User: A tryptophan stands out on one helix of this site, among charged side chains and near a proline- and glycine-containing loop. The protein is an L-fucose mutarotase from Acidobacteriota, and the binder is a nanobody.

Target sequence: MKKSAPKKSRVSKKNKRYCLTLDLKNDPKLIAEYKKYHEKIWPEITRSITGSGIVDLEIYLLGTRMFMIMEVNGKFSFEAKSKADESNPKVQEWEQLMWKFQQPLPQAKPGQKWMLMDRIFKLES

Starting nanobody: QVQLVESGGALVQPGGSLRLSCAASGFTTSPYSMRWYRQAPGKEREWVAGMSASFGVPSYEDSVKGRFTISRDDARNTVYLQMNSLKPEDTAVYYCNVLGEGNYWGQGTQVTVSS

Predicted structure:
């Protein structure tokens, strides 16, 4: 009694997932203010994110450590996002504001902020 | 205190090459984002190339992509802009910009592309 149903096969582009980490400065007032800015981010920032092929983005905080998980479609590339951000005055203004709160990790090289994380395990289902 | 000093601007013929340098000093923390802008006479300053920390890759304005290369020497605290296949339209004052704990600008270096 082992009959496998015919498998329906479709070739499609699969969204990719990226996980990144960054710290906040260890100041309770700055942390609270940072969280408040993320309750309703500037519309220009939302448009920059979605326009770059990021279909979902969440940021989590534990103490001073942040974790970002983002899902991207086939339009996304890190180069294209960087170009869009660097050439967008409103994104530049937001990045300047965020610097008030954010702290590069000890292992960051000069000029690094959000750092990509390696996936060390995936449960197959 | 933070200082950015650009150098390497010159008069060059079309098709030529130049390498601009931006030496940074006075930083107590790593710069967050490093960029080059340019301003032609009578025009607004425009972004040319950047090396953002957020995703660790260089990016370029469309008209310079493939001709210009931004790079960074961490040991010398210097960012470079290698400019190849220069065109008269590249004539401008080139500015180094660093965005991090503050927003810092250099004084500019003149690039003139003319026969």

How should I read the mutations?

Expert: Each step is compared with the parent, the best design so far. All structures and outcomes here are computed, and none is measured. Numbering runs sequentially along each chain, without an antibody scheme.

User: Which way does predicted affinity move with G100F, in CDR3?

Expert: Downward. The binder's Gly100 only grazes the target's Gln96 and Trp99. The variant cannot be placed reliably, so crowding by the phenyl ring is only a guess.

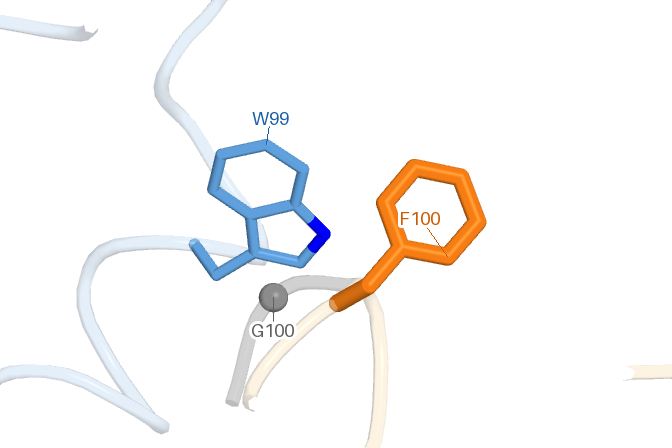
G100F overlaid on the parent's pose near Trp99, with the old side chain gray, the new one orange and target residues blue. Only one of the repeated predictions is pictured each time, with dashes for its possible hydrogen bonds; the text counts only contacts that most of the models share.

User: Describe the change in predicted affinity from Y32K, in CDR1.

Expert: It holds steady, so the parent stays. Lysine lies against the target's Trp99 as tyrosine did, perhaps because its long carbon chain can substitute for the ring.

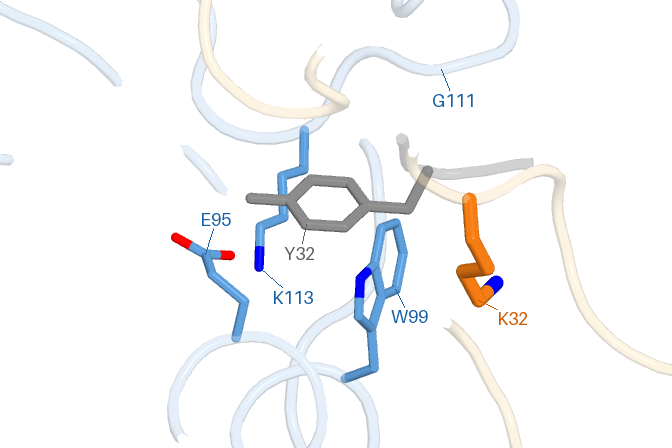
Y32K with the target's Glu95, Trp99, Gly111 and Lys113.

User: Would S59Y in CDR2, together with G100K, bind more weakly or more strongly?

Expert: More weakly, the prediction says. The binder's Ser59 hydrogen-bonds to the target's Ser82 and rests against Lys83. Both mutations enlarge small residues, but no dependable pose emerges and neither can be singled out.

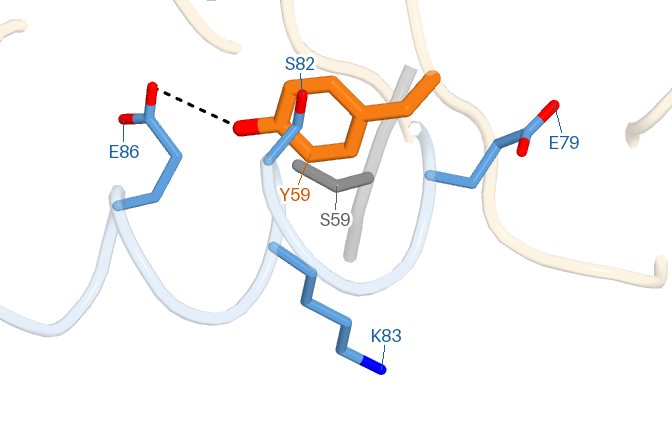
S59Y with the target's Glu79, Ser82, Lys83 and Glu86.

User: How should F55W, in CDR2, rank against the parent?

Expert: Above it in predicted binding, and it becomes the parent. Phenylalanine nestles against the target's Leu20, Phe78 and Lys81. Tryptophan keeps those, reaches Met70 and Ser82, and hydrogen-bonds to Asp85. The larger ring probably fills this mostly hydrophobic pocket better.

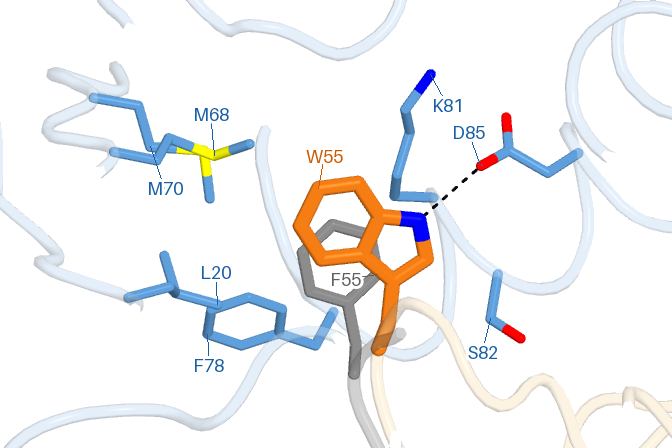
F55W with the target's Leu20, Met68, Met70, Phe78, Lys81, Ser82 and Asp85.

User: Does Y32Q enhance predicted binding?

Expert: No, it is essentially unaltered, and Tyr32 stays. In this parent the tyrosine only brushes the target's Trp99 and Gly111. Glutamine makes a backbone-to-backbone hydrogen bond with Gly111, which needs no particular side chain.

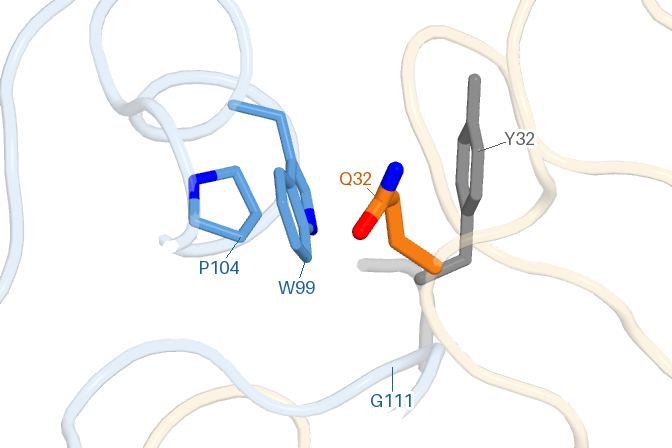
Y32Q with the target's Trp99, Pro104 and Gly111.

User: Where does predicted affinity go with S54G and S59N, both in CDR2?

Expert: Sharply downward. The parent's Ser54 hydrogen-bonds to the target's Glu95, and its Ser59 to Ser82. Both hydroxyls disappear, but without a trustworthy pose the responsibility cannot be divided.

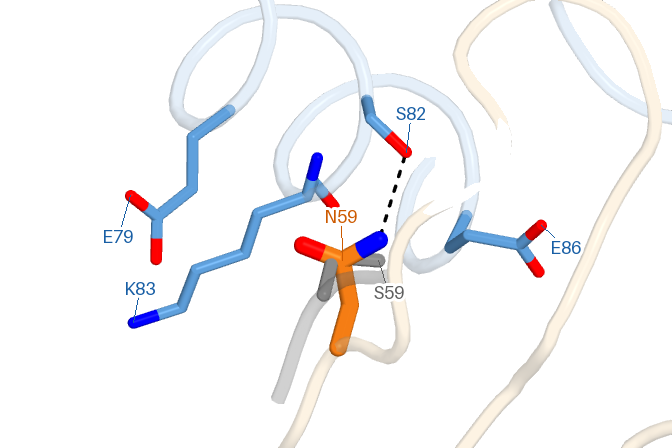
S59N with the target's Glu79, Ser82, Lys83 and Glu86.

User: What happens to predicted affinity with N103S, in CDR3?

Expert: It holds steady, and the mutation is not kept. Asparagine and serine both merely skim the target's Gln96, suggesting little is at stake here.

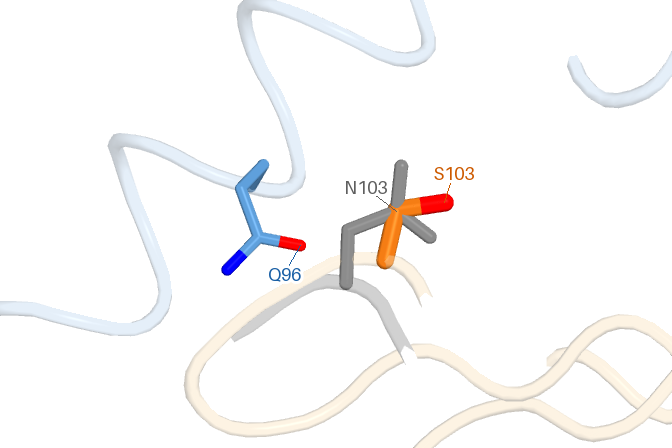
N103S with the target's Gln96.

User: Would the S54Q variant be weaker or stronger?

Expert: Stronger, as modelled, making it the new parent. The longer glutamine trades serine's hydrogen bond to the target's Glu95 for one to Lys113, and leans on Trp114. The binder's Ser30 also gains a backbone bond with Gly111, and Trp55 reaches Met68, so the benefit may be spread out.

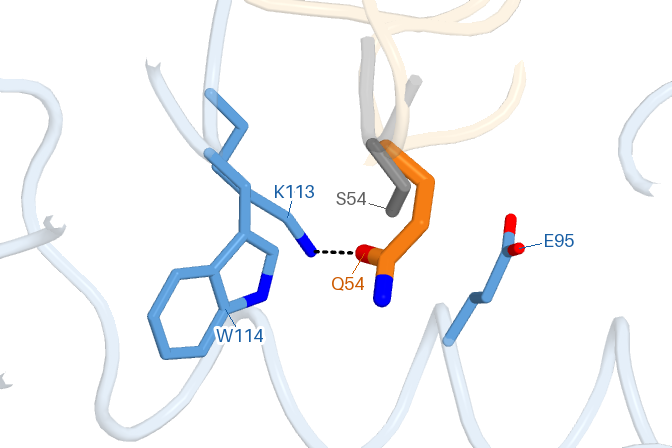
S54Q with the target's Glu95, Lys113 and Trp114.

User: Where do G56A and S59P, together in CDR2, rank?

Expert: Far below the parent in predicted binding. Gly56 grazes the target's Gly111, while alanine grazes Gln112 and Trp114. Proline touches Ser82 where serine touched Lys83. The binder's Ser30, Gln54 and Glu101 lose hydrogen bonds to Gly111, Lys113 and Gln96, respectively. Both mutations restrict the backbone, so either might distort the loop.

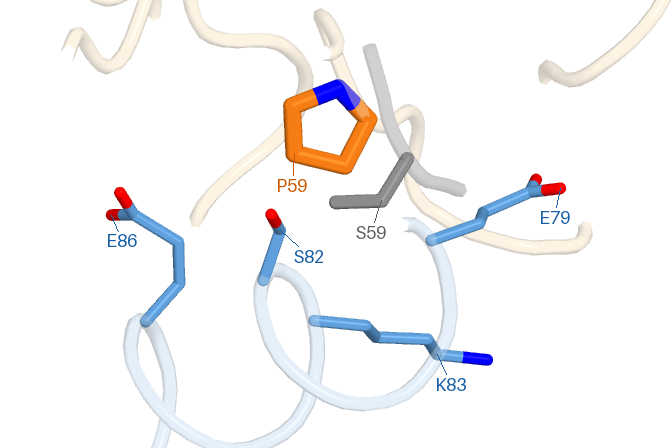
S59P with the target's Glu79, Ser82, Lys83 and Glu86.

User: Do Q54S and P58I, both in CDR2, enhance predicted binding?

Expert: Yes, and both carry forward. The restored Ser54 gives up the hydrogen bond to the target's Lys113, regains Glu95 and bonds backbone to backbone with Trp114. Ile58, like proline, hardly meets Glu79. Only P58I separates this design from the earlier, lower-ranked F55W parent, which points to isoleucine. Its contacts don't explain that, though removing proline may let the backbone adjust.

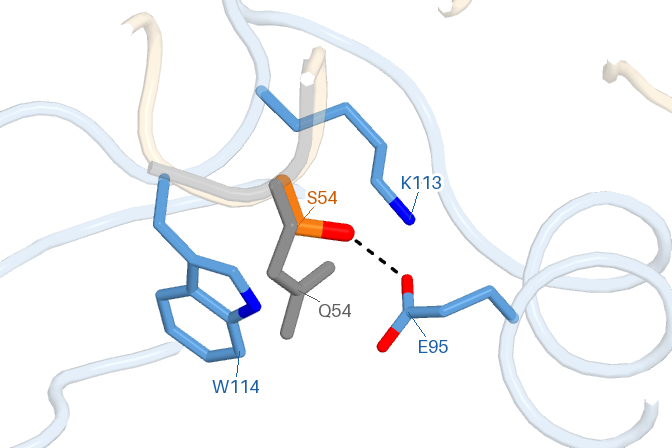
Q54S with the target's Glu95, Lys113 and Trp114.

User: Which direction does predicted affinity take with S30N, in CDR1?

Expert: Downward. The binder's Ser30 has a backbone hydrogen bond with the target's Gly111, whereas asparagine only brushes Pro110. Despite new contacts from the binder's Pro31 and Ala53, its Tyr32 leaves Trp99 and Ser54 loses its bond to Trp114. The larger residue may shift the fit.

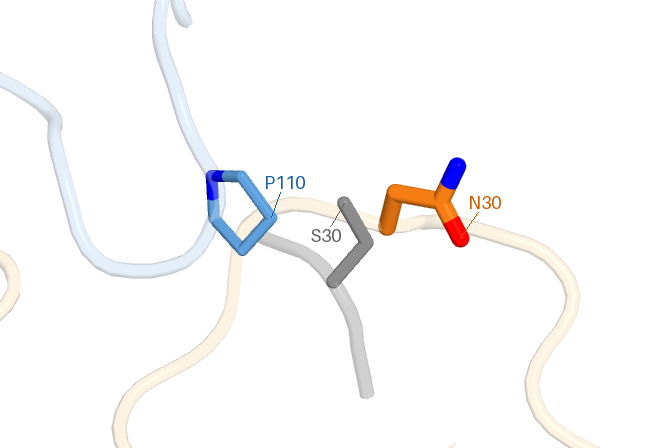
S30N with the target's Pro110.

User: Describe the predicted effect of P31N, next door.

Expert: Affinity is expected to hold steady, so Pro31 remains. Proline rests on the target's Trp99; asparagine instead meets Pro104 and hydrogen-bonds to the backbone of Lys109 and Gln112. The binder's Ser54 loses its Trp114 bond, so gains and losses may cancel.

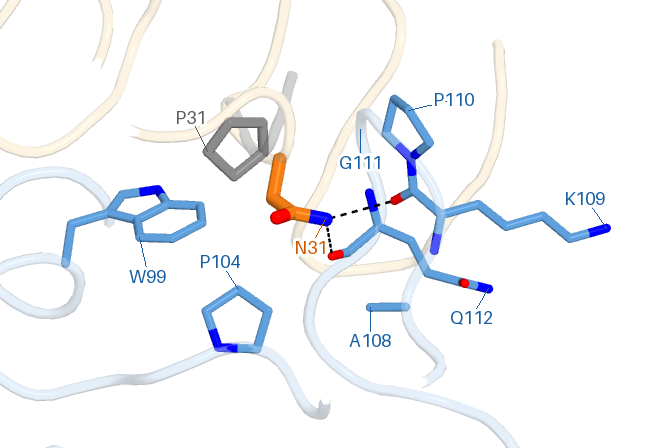
P31N with the target's Trp99, Pro104 and the loop from Ala108 to Gln112.

User: Would W55S bind more weakly or more strongly?

Expert: Far more weakly, by prediction. The binder's Trp55 sits among the target's Leu20, Met68, Phe78, Lys81 and Ser82. Serine offers just a hydrogen bond to Ser82, and Ser54's bond to Trp114 goes too. Emptying the hydrophobic pocket is the likely cost.

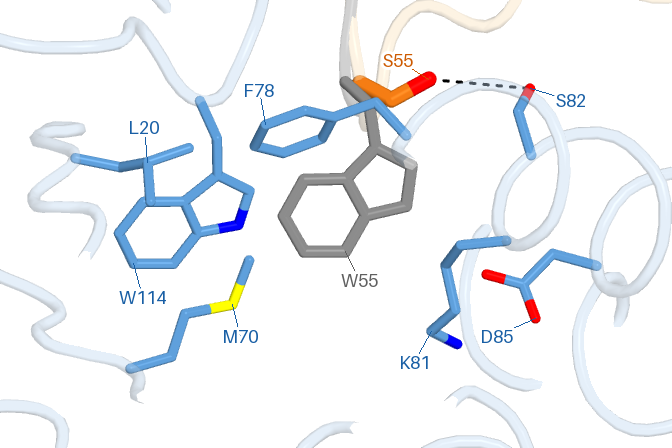
W55S with the target's Leu20, Met70, Phe78, Lys81, Ser82, Asp85 and Trp114.

User: How should G102V, in CDR3, be ranked?

Expert: Level with the parent in predicted binding, and it is not adopted. Valine, like glycine, makes only glancing contact with the target's Gln96, so the added bulk apparently finds little to grip.

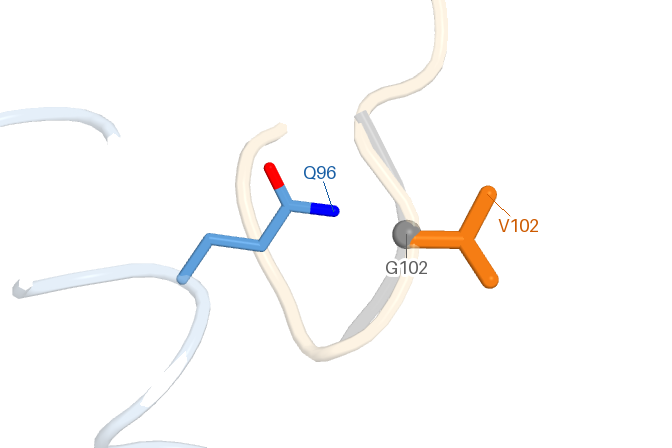
G102V with the target's Gln96.

User: Does combining S30N and P31N enhance predicted binding?

Expert: No, it reduces it. Asn30 touches the target's Pro110 and keeps the Gly111 backbone bond, while Asn31 keeps Trp99 and adds Pro104. The binder's Tyr32 loses Trp99, and Glu101 loses its bond to Gln96. The single mutations implicate S30N, though a broken Gly111 bond cannot be the shared cause.

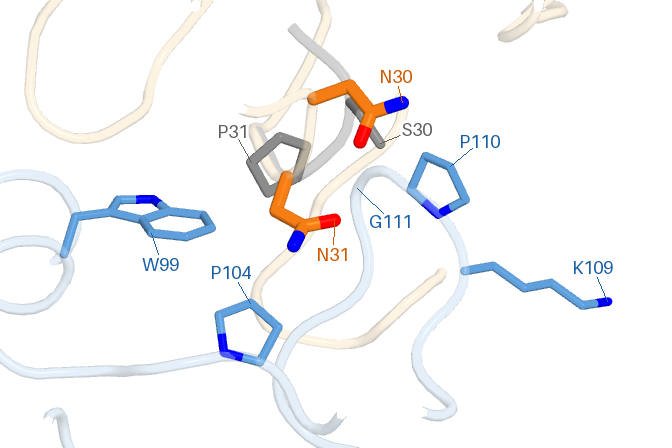
P31N and S30N with the target's Trp99, Pro104, Lys109, Pro110 and Gly111.

User: Which way does predicted affinity move with P31N plus G100T?

Expert: Steeply downward. The parent's Pro31 and Gly100 both border the target's Trp99, but the variant has no reliable placement. Since P31N alone is neutral, threonine is the likelier cause, perhaps because CDR3 needs glycine's small size or flexibility.

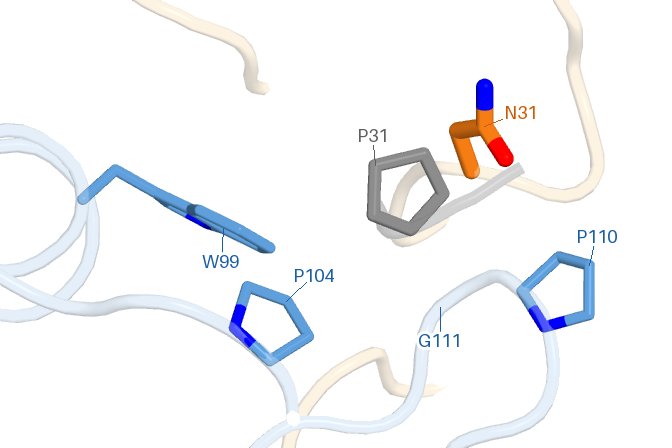
P31N with the target's Trp99, Pro104, Pro110 and Gly111.

User: Describe the change in predicted affinity from S52T in CDR2 with L99D in CDR3.

Expert: It falls a long way. The binder's Ser52 lightly touches the target's Ser82, Glu86 and Gly111, and its Leu99 lies against Gln96. Threonine adds a branch, and aspartate brings negative charge toward a helix carrying Glu95. Either could hurt, and no credible pose is available to distinguish them.

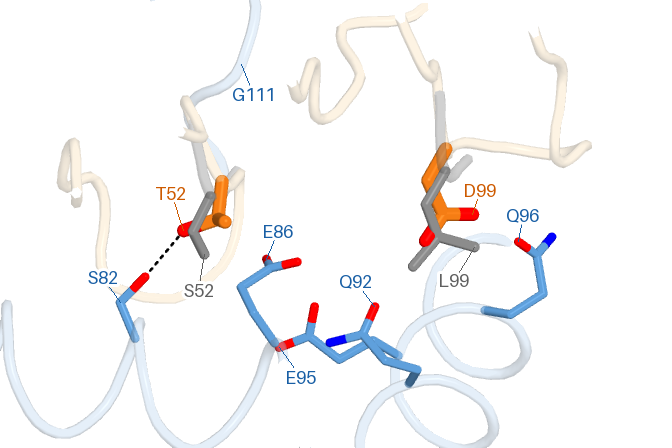
S52T and L99D with the target's Ser82, Glu86, Gln92, Glu95, Gln96 and Gly111.

User: Which design comes out best, and what does this target want?

Expert: The best carries F55W and P58I, with position 54 back at serine. Its predicted binding is far better than the start's, with moderate confidence in the interface.

Final nanobody: QVQLVESGGALVQPGGSLRLSCAASGFTTSPYSMRWYRQAPGKEREWVAGMSASWGVISYEDSVKGRFTISRDDARNTVYLQMNSLKPEDTAVYYCNVLGEGNYWGQGTQVTVSS

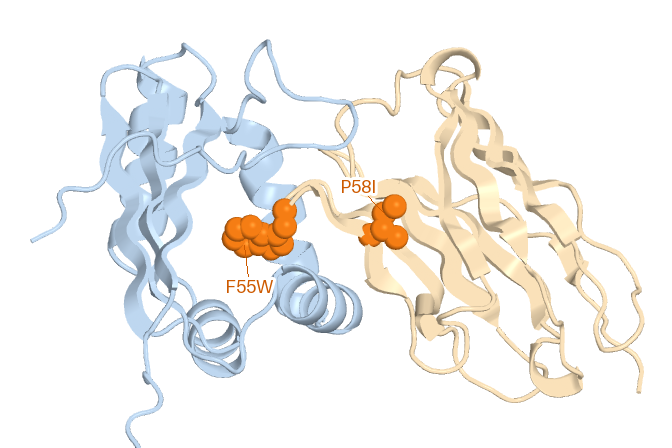
The final complex, with the target pale blue, the binder pale orange and side chains differing from the start as orange spheres.

The predictions favor a large aromatic at binder position 55, with tryptophan the best tried, against the target's Leu20, Met68, Phe78 and Lys81. They favor a hydrogen-bonding side chain at 54, where serine reaches Glu95, and isoleucine over proline at 58 alongside it. Backbone bonds from the binder's Ser30, Ala53 and Ser54 hold the target's Gly111, Lys113 and Trp114.

The model also pairs the binder's Arg35, Asp62, Lys65 and Glu101 with the target's oppositely charged Glu86, Lys83, Glu79 and Lys25, respectively, though no step tests these salt bridges. Binder positions 31, 32, 102 and 103 tolerate the single mutations tried.

The predictions argue against shrinking Trp55 to serine, putting asparagine at 30 or replacing Gly100. They also lean toward keeping Ser59, and more tentatively Ser52, Gly56 and Leu99, although these change only in pairs.